# Shaping a minibinder for an archaeal SprT-like protein

The target is an archaeal protein with a SprT-like domain. Its site combines a strand running from histidine to phenylalanine, neighbouring helices, and loops rich in arginine and lysine. The 82-residue binder meets it with two helices, a loop and a strand.

Target sequence: MDDSLQELQQIVLAKMYQLDFAIDKIEKLQKIPLGWLRKDATQRHGVTRFFPGVDLSEGNLSAKDVRKVDLHRALVEEKYLPYGEYVLYHEYCHCLGHAGHGAGFKSLEKMWPDRKSKALGRQLTTELRQRRAKWLWTCPSCKRSHPRRRRSNGKFLCRKCKVYLIDEQGGAN

Starting binder: MDEEEKAFDRLVEELYEEALKLDGPKREEFLFRLEELIDAFDIQEDDEEEIEKDEDALPGEYTISYPPMLGEDQISYKPRKQ

Structure prediction before any mutation:
Amino acid sequence: MDDSLQELQQIVLAKMYQLDFAIDKIEKLQKIPLGWLRKDATQRHGVTRFFPGVDLSEGNLSAKDVRKVDLHRALVEEKYLPYGEYVLYHEYCHCLGHAGHGAGFKSLEKMWPDRKSKALGRQLTTELRQRRAKWLWTCPSCKRSHPRRRRSNGKFLCRKCKVYLIDEQGGAN
Amino acid sequence: MDEEEKAFDRLVEELYEEALKLDGPKREEFLFRLEELIDAFDIQEDDEEEIEKDEDALPGEYTISYPPMLGEDQISYKPRKQ
Repeated sequence: MDDSLQELQQIVLAKMYQLDFAIDKIEKLQKIPLGWLRKDATQRHGVTRFFPGVDLSEGNLSAKDVRKVDLHRALVEEKYLPYGEYVLYHEYCHCLGHAGHGAGFKSLEKMWPDRKSKALGRQLTTELRQRRAKWLWTCPSCKRSHPRRRRSNGKFLCRKCKVYLIDEQGGAN
Repeated sequence: MDEEEKAFDRLVEELYEEALKLDGPKREEFLFRLEELIDAFDIQEDDEEEIEKDEDALPGEYTISYPPMLGEDQISYKPRKQ
């Protein structure tokens, strides 16, 4: 396991211990393989993967049914660390037996003390979409860019500035 | 996906042409909403590509993501595209 990913894991597990999660549950979570999503992922920041054929119902699902958890590499960047801690915690709540977002999951999720880091998640998705976009529709006045798969072809206005957006080629370069 | 993208592109062009028939303020609002539809379609396409390219996925496994992708929290059929 990557050192940065291990450090994030240890921070989250330590915080769960401080939130009175049972030590045996924490030890089971630590045994779950933790890895990276593809570098070019944009919409998924964390993924919990259950083994094929497991019973996903409440009361029958547990950490032993989890094959691995994968995180976006950006979650360990200094800017996104608080969000990365939340995302891993969120996935660990699923690993504790909650495949969906019902009452059991929500009761655990509410225990996490820093909820404001979710805004960083929206910012991360926006940044990643811009890095991967084929086209950027850019306002020449306010300089905002809007990632798209297609060209605007001069048909659309900046909502704020009311000037036509221009097409710029997107991508990492 | 090419045929679906071509069908969507034709629909967008038709909607744009209809918007040009509206009065200035109504035309502007229609076009801003059309832009929002284009963005939503692009997000859906990106989500579908991300799932299709997921090399770590095993056949028949259940996954759940944060943020949730379209359909992941549904209790209904959740097929993987081949």

All structures and changes in binding here come from computation, not measurement. Every swap is made in the binder, starting from the best design so far, and is judged against that design.

## The binder's strand and second helix

Should D39→Q with T63→G be avoided?

Result: Yes, predicted binding drops. In the second helix, D39 loses its salt bridges to target R129 and R148. In the strand, T63 rests against target V47 and R49, whereas glycine only grazes its surroundings. The binder shifts, and either swap could be responsible. Neither is kept.

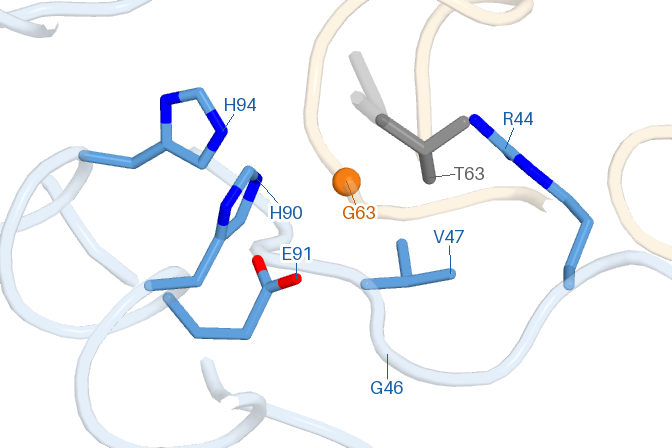
T63→G near target G46, V47 and H90, with the old binder overlaid on the new pose (old side chain gray, new orange, target residues blue). These views use one predicted model apiece and draw its polar contacts as dashes; the text counts only contacts that most of the models share.

How does Y66→L affect recognition of the target?

Result: Predicted recognition suffers, so tyrosine stays. This strand residue lies against target Y83, Y86, V87 and H90. Leucine misses both target tyrosines and loses the backbone hydrogen bond to target H45, and the binder moves. It may fill this space less well.

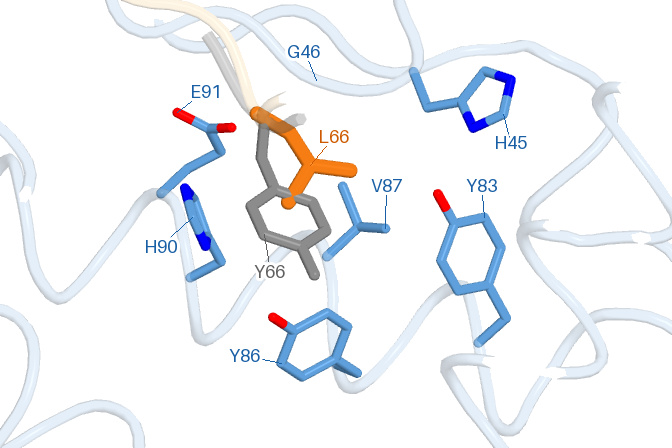
Y66→L among target Y83, Y86, V87 and H90.

## The second helix and the following loop

Is L34→G with D54→W an improvement?

Result: No, it is predicted to be a large step backward, and both are discarded. Helix residue L34 normally touches target F156, while loop residue D54 pairs with target R44 and R49. Removing a hydrophobic side chain and a complementary charge together leaves no reliable placement of the binder, and the blame cannot be divided.

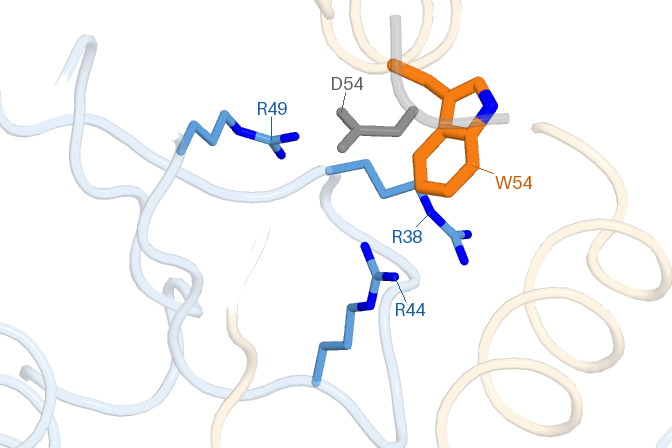
D54→W with target R38, R44 and R49.

After D42→G, how well does the binder bind?

Result: Far less well, by prediction, so aspartate stays. Helix residue D42 leans on target R149 and hydrogen-bonds to its backbone. With glycine, no dependable binding arrangement emerges. This suggests that the side chain is an anchor, though glycine may also loosen the helix.

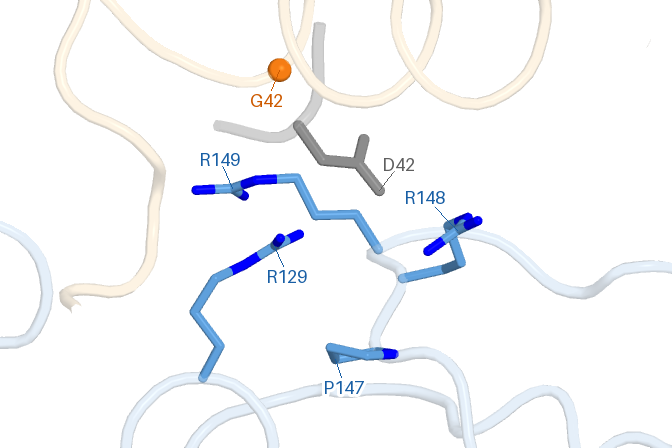
D42→G overlaid on the earlier design's pose, near target R148 and R149.

What is the net effect of L58→E?

Result: A predicted gain, making this the best design so far. Glutamate preserves this loop position's contact with target R67 and adds a salt bridge. Charge pairing probably helps, although contacts also change elsewhere.

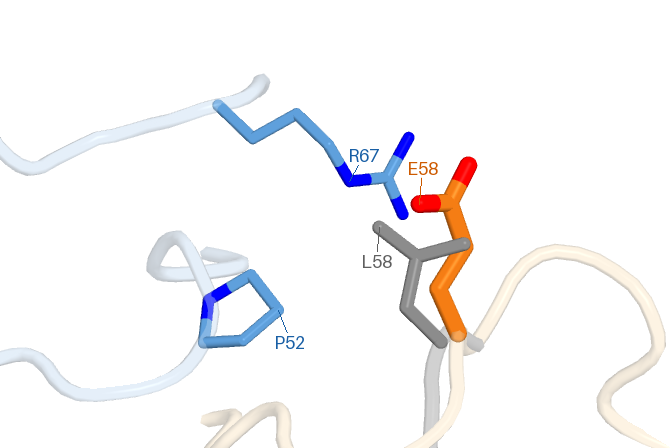
L58→E beside target P52 and R67.

Is E35→Q with E45→M a favourable change?

Result: Yes, it is predicted to be favourable, and both helix swaps carry forward. E35 touches target W137 and pairs with target R148; glutamine instead rests on target F156 and hydrogen-bonds to the backbone of target L157. Methionine, like the glutamate it replaces, lies against target R149. Neither swap can be credited alone.

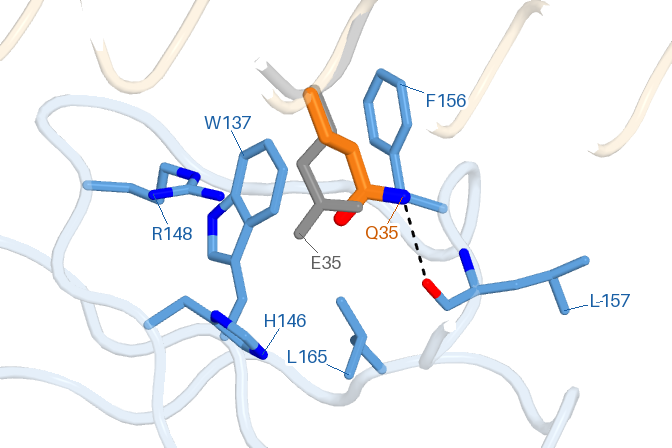
E35→Q among target W137, R148, F156 and L157.

Should D42→E be avoided?

Result: Yes, predicted binding falls sharply. By now D42 also forms a salt bridge with target R150. Glutamate keeps the charge but is one carbon longer, and the binder finds no reliable position. Aspartate's exact reach seems to matter, so it stays.

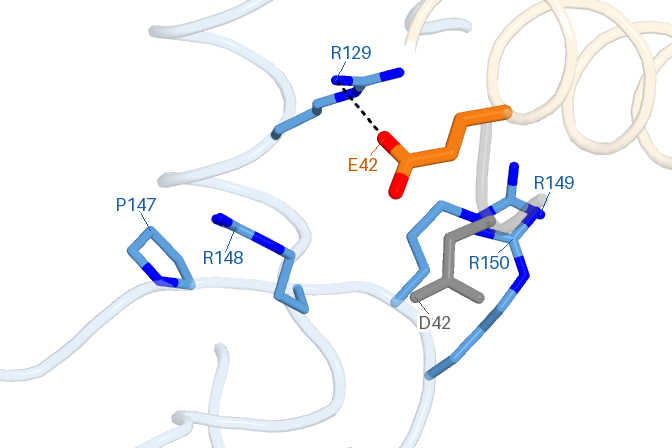
D42→E near target R148, R149 and R150.

What does D42→S with K53→W do to recognition?

Result: Predicted recognition suffers greatly, and neither helix swap is kept. The binder shifts, with serine giving up target R149 and R150 and merely brushing target R122. Position 53 trades a marginal contact with target R38 for one with target R44. The earlier swaps make losing D42 the likelier cause, but tryptophan may contribute.

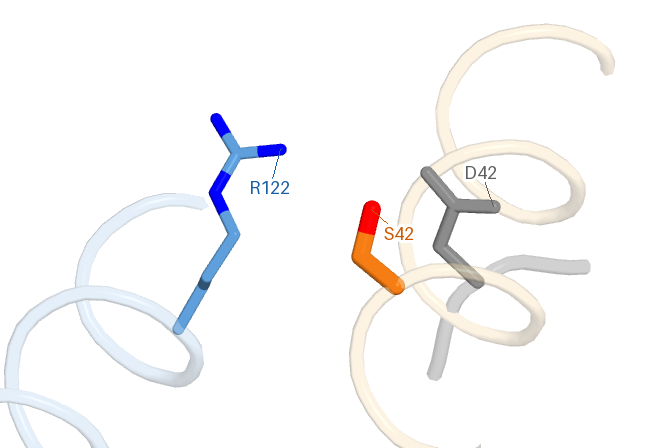
D42→S near target R122, with the old binder overlaid on the new pose.

## The strand and nearby helix contacts

Is Q35→E with Y66→R an improvement?

Result: No, predicted binding is roughly equal, so neither is adopted. Glutamate keeps glutamine's contacts with target F156 and L157, so these do not require an amide. Arginine retains only target H90 among tyrosine's partners. The contacts do not explain why this pair is tolerated when leucine at binder position 66 is not.

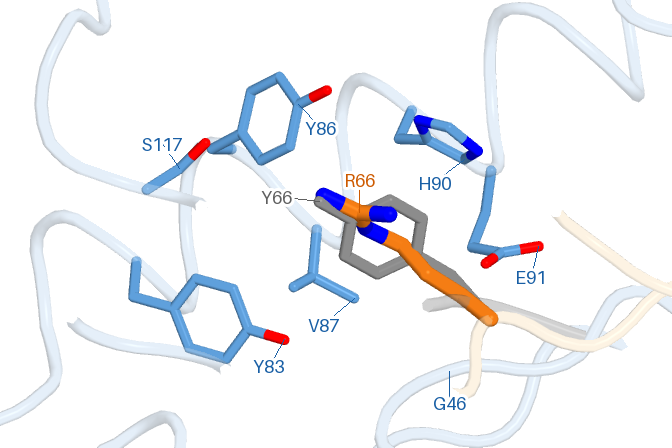
Y66→R among target Y83, Y86, V87 and H90.

After I51→E with E61→Y, how well does the binder bind?

Result: About as well as before, by prediction, and neither is kept. Helix residue I51 has no consistent partner, while glutamate pairs with target R44. In the strand, tyrosine gives up E61's salt bridge to target R67 but touches target L56 and makes a backbone hydrogen bond with target F50. Gains and losses may cancel.

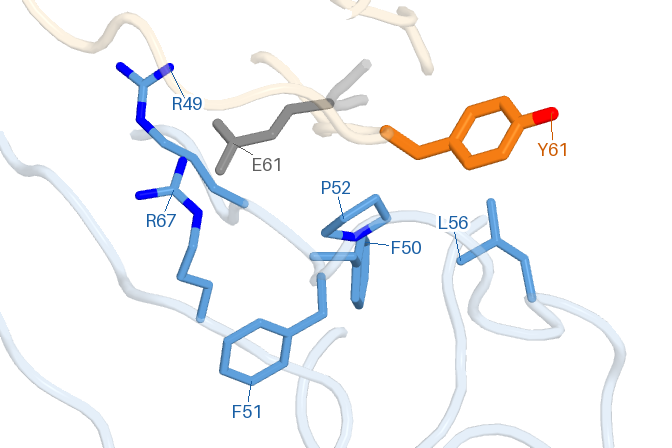
E61→Y near target F50, P52, L56 and R67.

What is the net effect of D47→L with S65→I?

Result: A predicted gain, and both join the best design so far. In the helix, leucine keeps aspartate's contact with target Q43 and adds target R44. In the strand, isoleucine loses serine's hydrogen bond to target R44 but rests against both that arginine and target V47. Extra nonpolar contact plausibly helps, since arginine has a hydrocarbon stem, though the two effects cannot be separated.

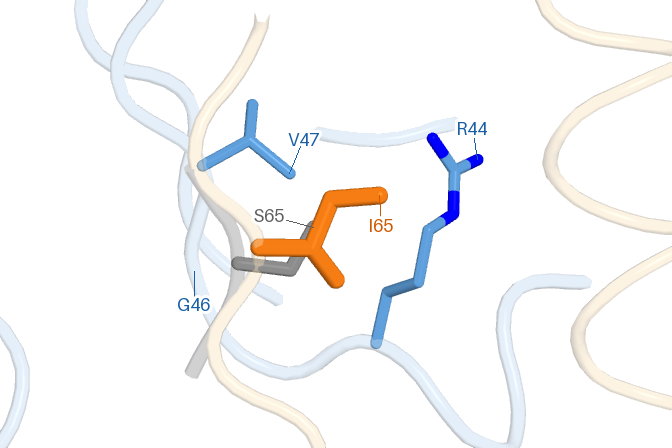
S65→I beside target R44, G46 and V47.

## Along the second helix

Is F32→Y a favourable change?

Result: It is predicted to be neutral, so phenylalanine stays. F32 touches target L157, C158, R159 and K162. Tyrosine keeps target L157 and R159, and its hydroxyl gains no hydrogen bond to the target. Either ring appears adequate.

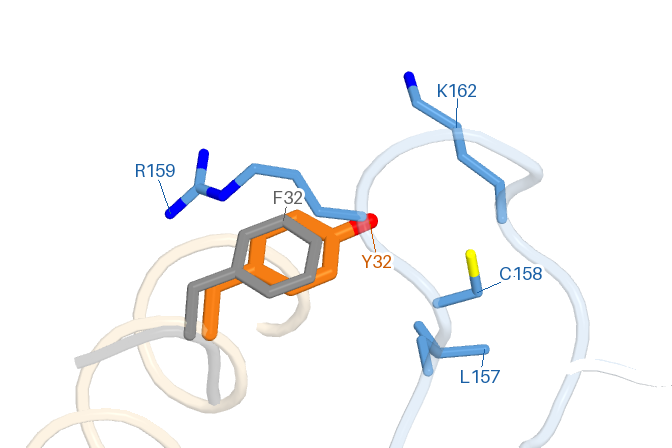
F32→Y against target L157, C158, R159 and K162.

Should E28→V with E58→L be avoided?

Result: Not necessarily; the pair is predicted to be neutral and is not adopted. Valine exchanges a salt bridge with target K162 for contact with target L157. Back in the loop, leucine still touches target R67 but cannot pair with its charge. Valine may offset that loss, or the bridge may matter less in this design.

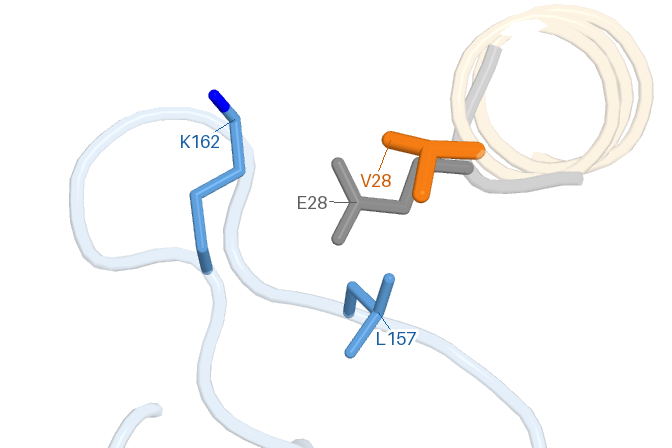
E28→V near target L157 and K162.

How does M45→R affect recognition?

Result: Predicted recognition is essentially unchanged, so methionine stays. Arginine still lies against target R149, despite bringing two positive charges together. Glutamate, methionine and arginine all make this contact, suggesting that a long side chain matters more here than its charge.

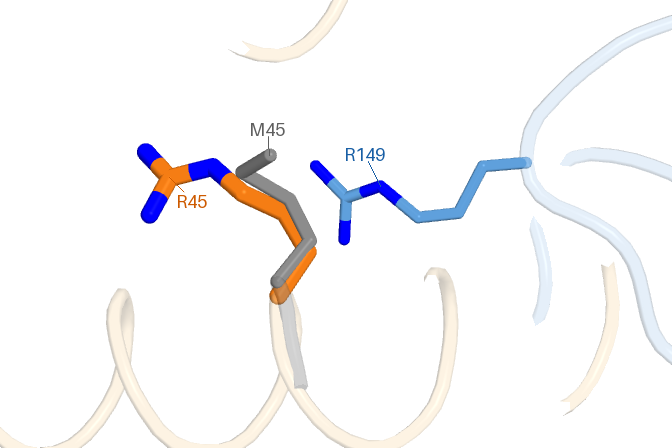
M45→R beside target R149.

Is L47→M with E50→P an improvement?

Result: No, it is a predicted step backward, and both are discarded. Methionine keeps target Q43 but loses target R44. E50 hydrogen-bonds to the backbone of target T42, Q43 and R44 and pairs with that arginine's charge; proline makes no lasting contact and may distort the helix. That is the likelier cause, although it is not tested alone.

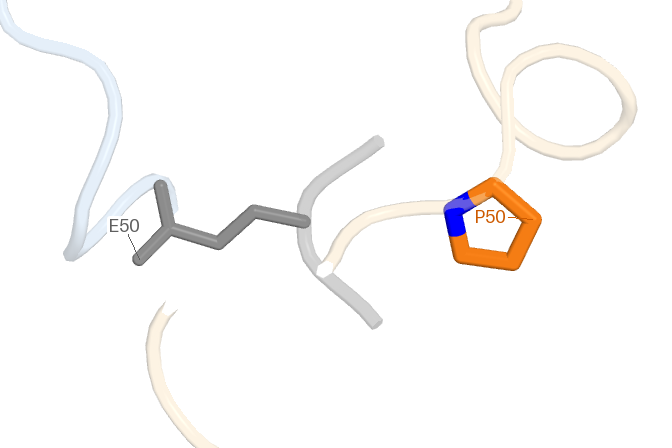
E50→P, with the old binder overlaid on the new pose and no target residue close enough to draw.

## The whole interface

The best design overall carries E35→Q, E45→M, D47→L, L58→E and S65→I. It is predicted to bind far better than the start, with a confidently modelled interface.

Final binder: MDEEEKAFDRLVEELYEEALKLDGPKREEFLFRLQELIDAFDIQMDLEEEIEKDEDAEPGEYTIIYPPMLGEDQISYKPRKQ

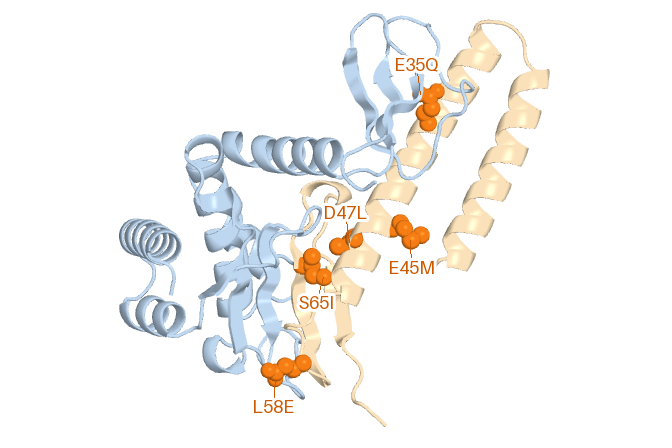
The final complex, with the target pale blue, the binder pale orange and the side chains changed from the start as orange spheres.

## What this target wants

The predictions favour precisely placed acidic groups facing the target's arginines. The clearest case is binder D42 at target R149 and R150, where even glutamate is a poor substitute. Binder E58 suits target R67, and paired swaps give weaker support for keeping D39, E50 and D54.

They also favour nonpolar contact: binder L47 and I65 together around target R44 and V47, L34 against target F156, and an aromatic ring at binder position 32. The binder's strand pairs with the target's, with Y66 the best-supported choice beside target Y83, Y86, V87 and H90. Binder positions 35 and 45 appear more flexible about charge.

The predictions argue against replacing binder D42 or placing leucine at position 66. Less certainly, they disfavour glycine at binder positions 34 and 63, tryptophan at 54 and proline at 50.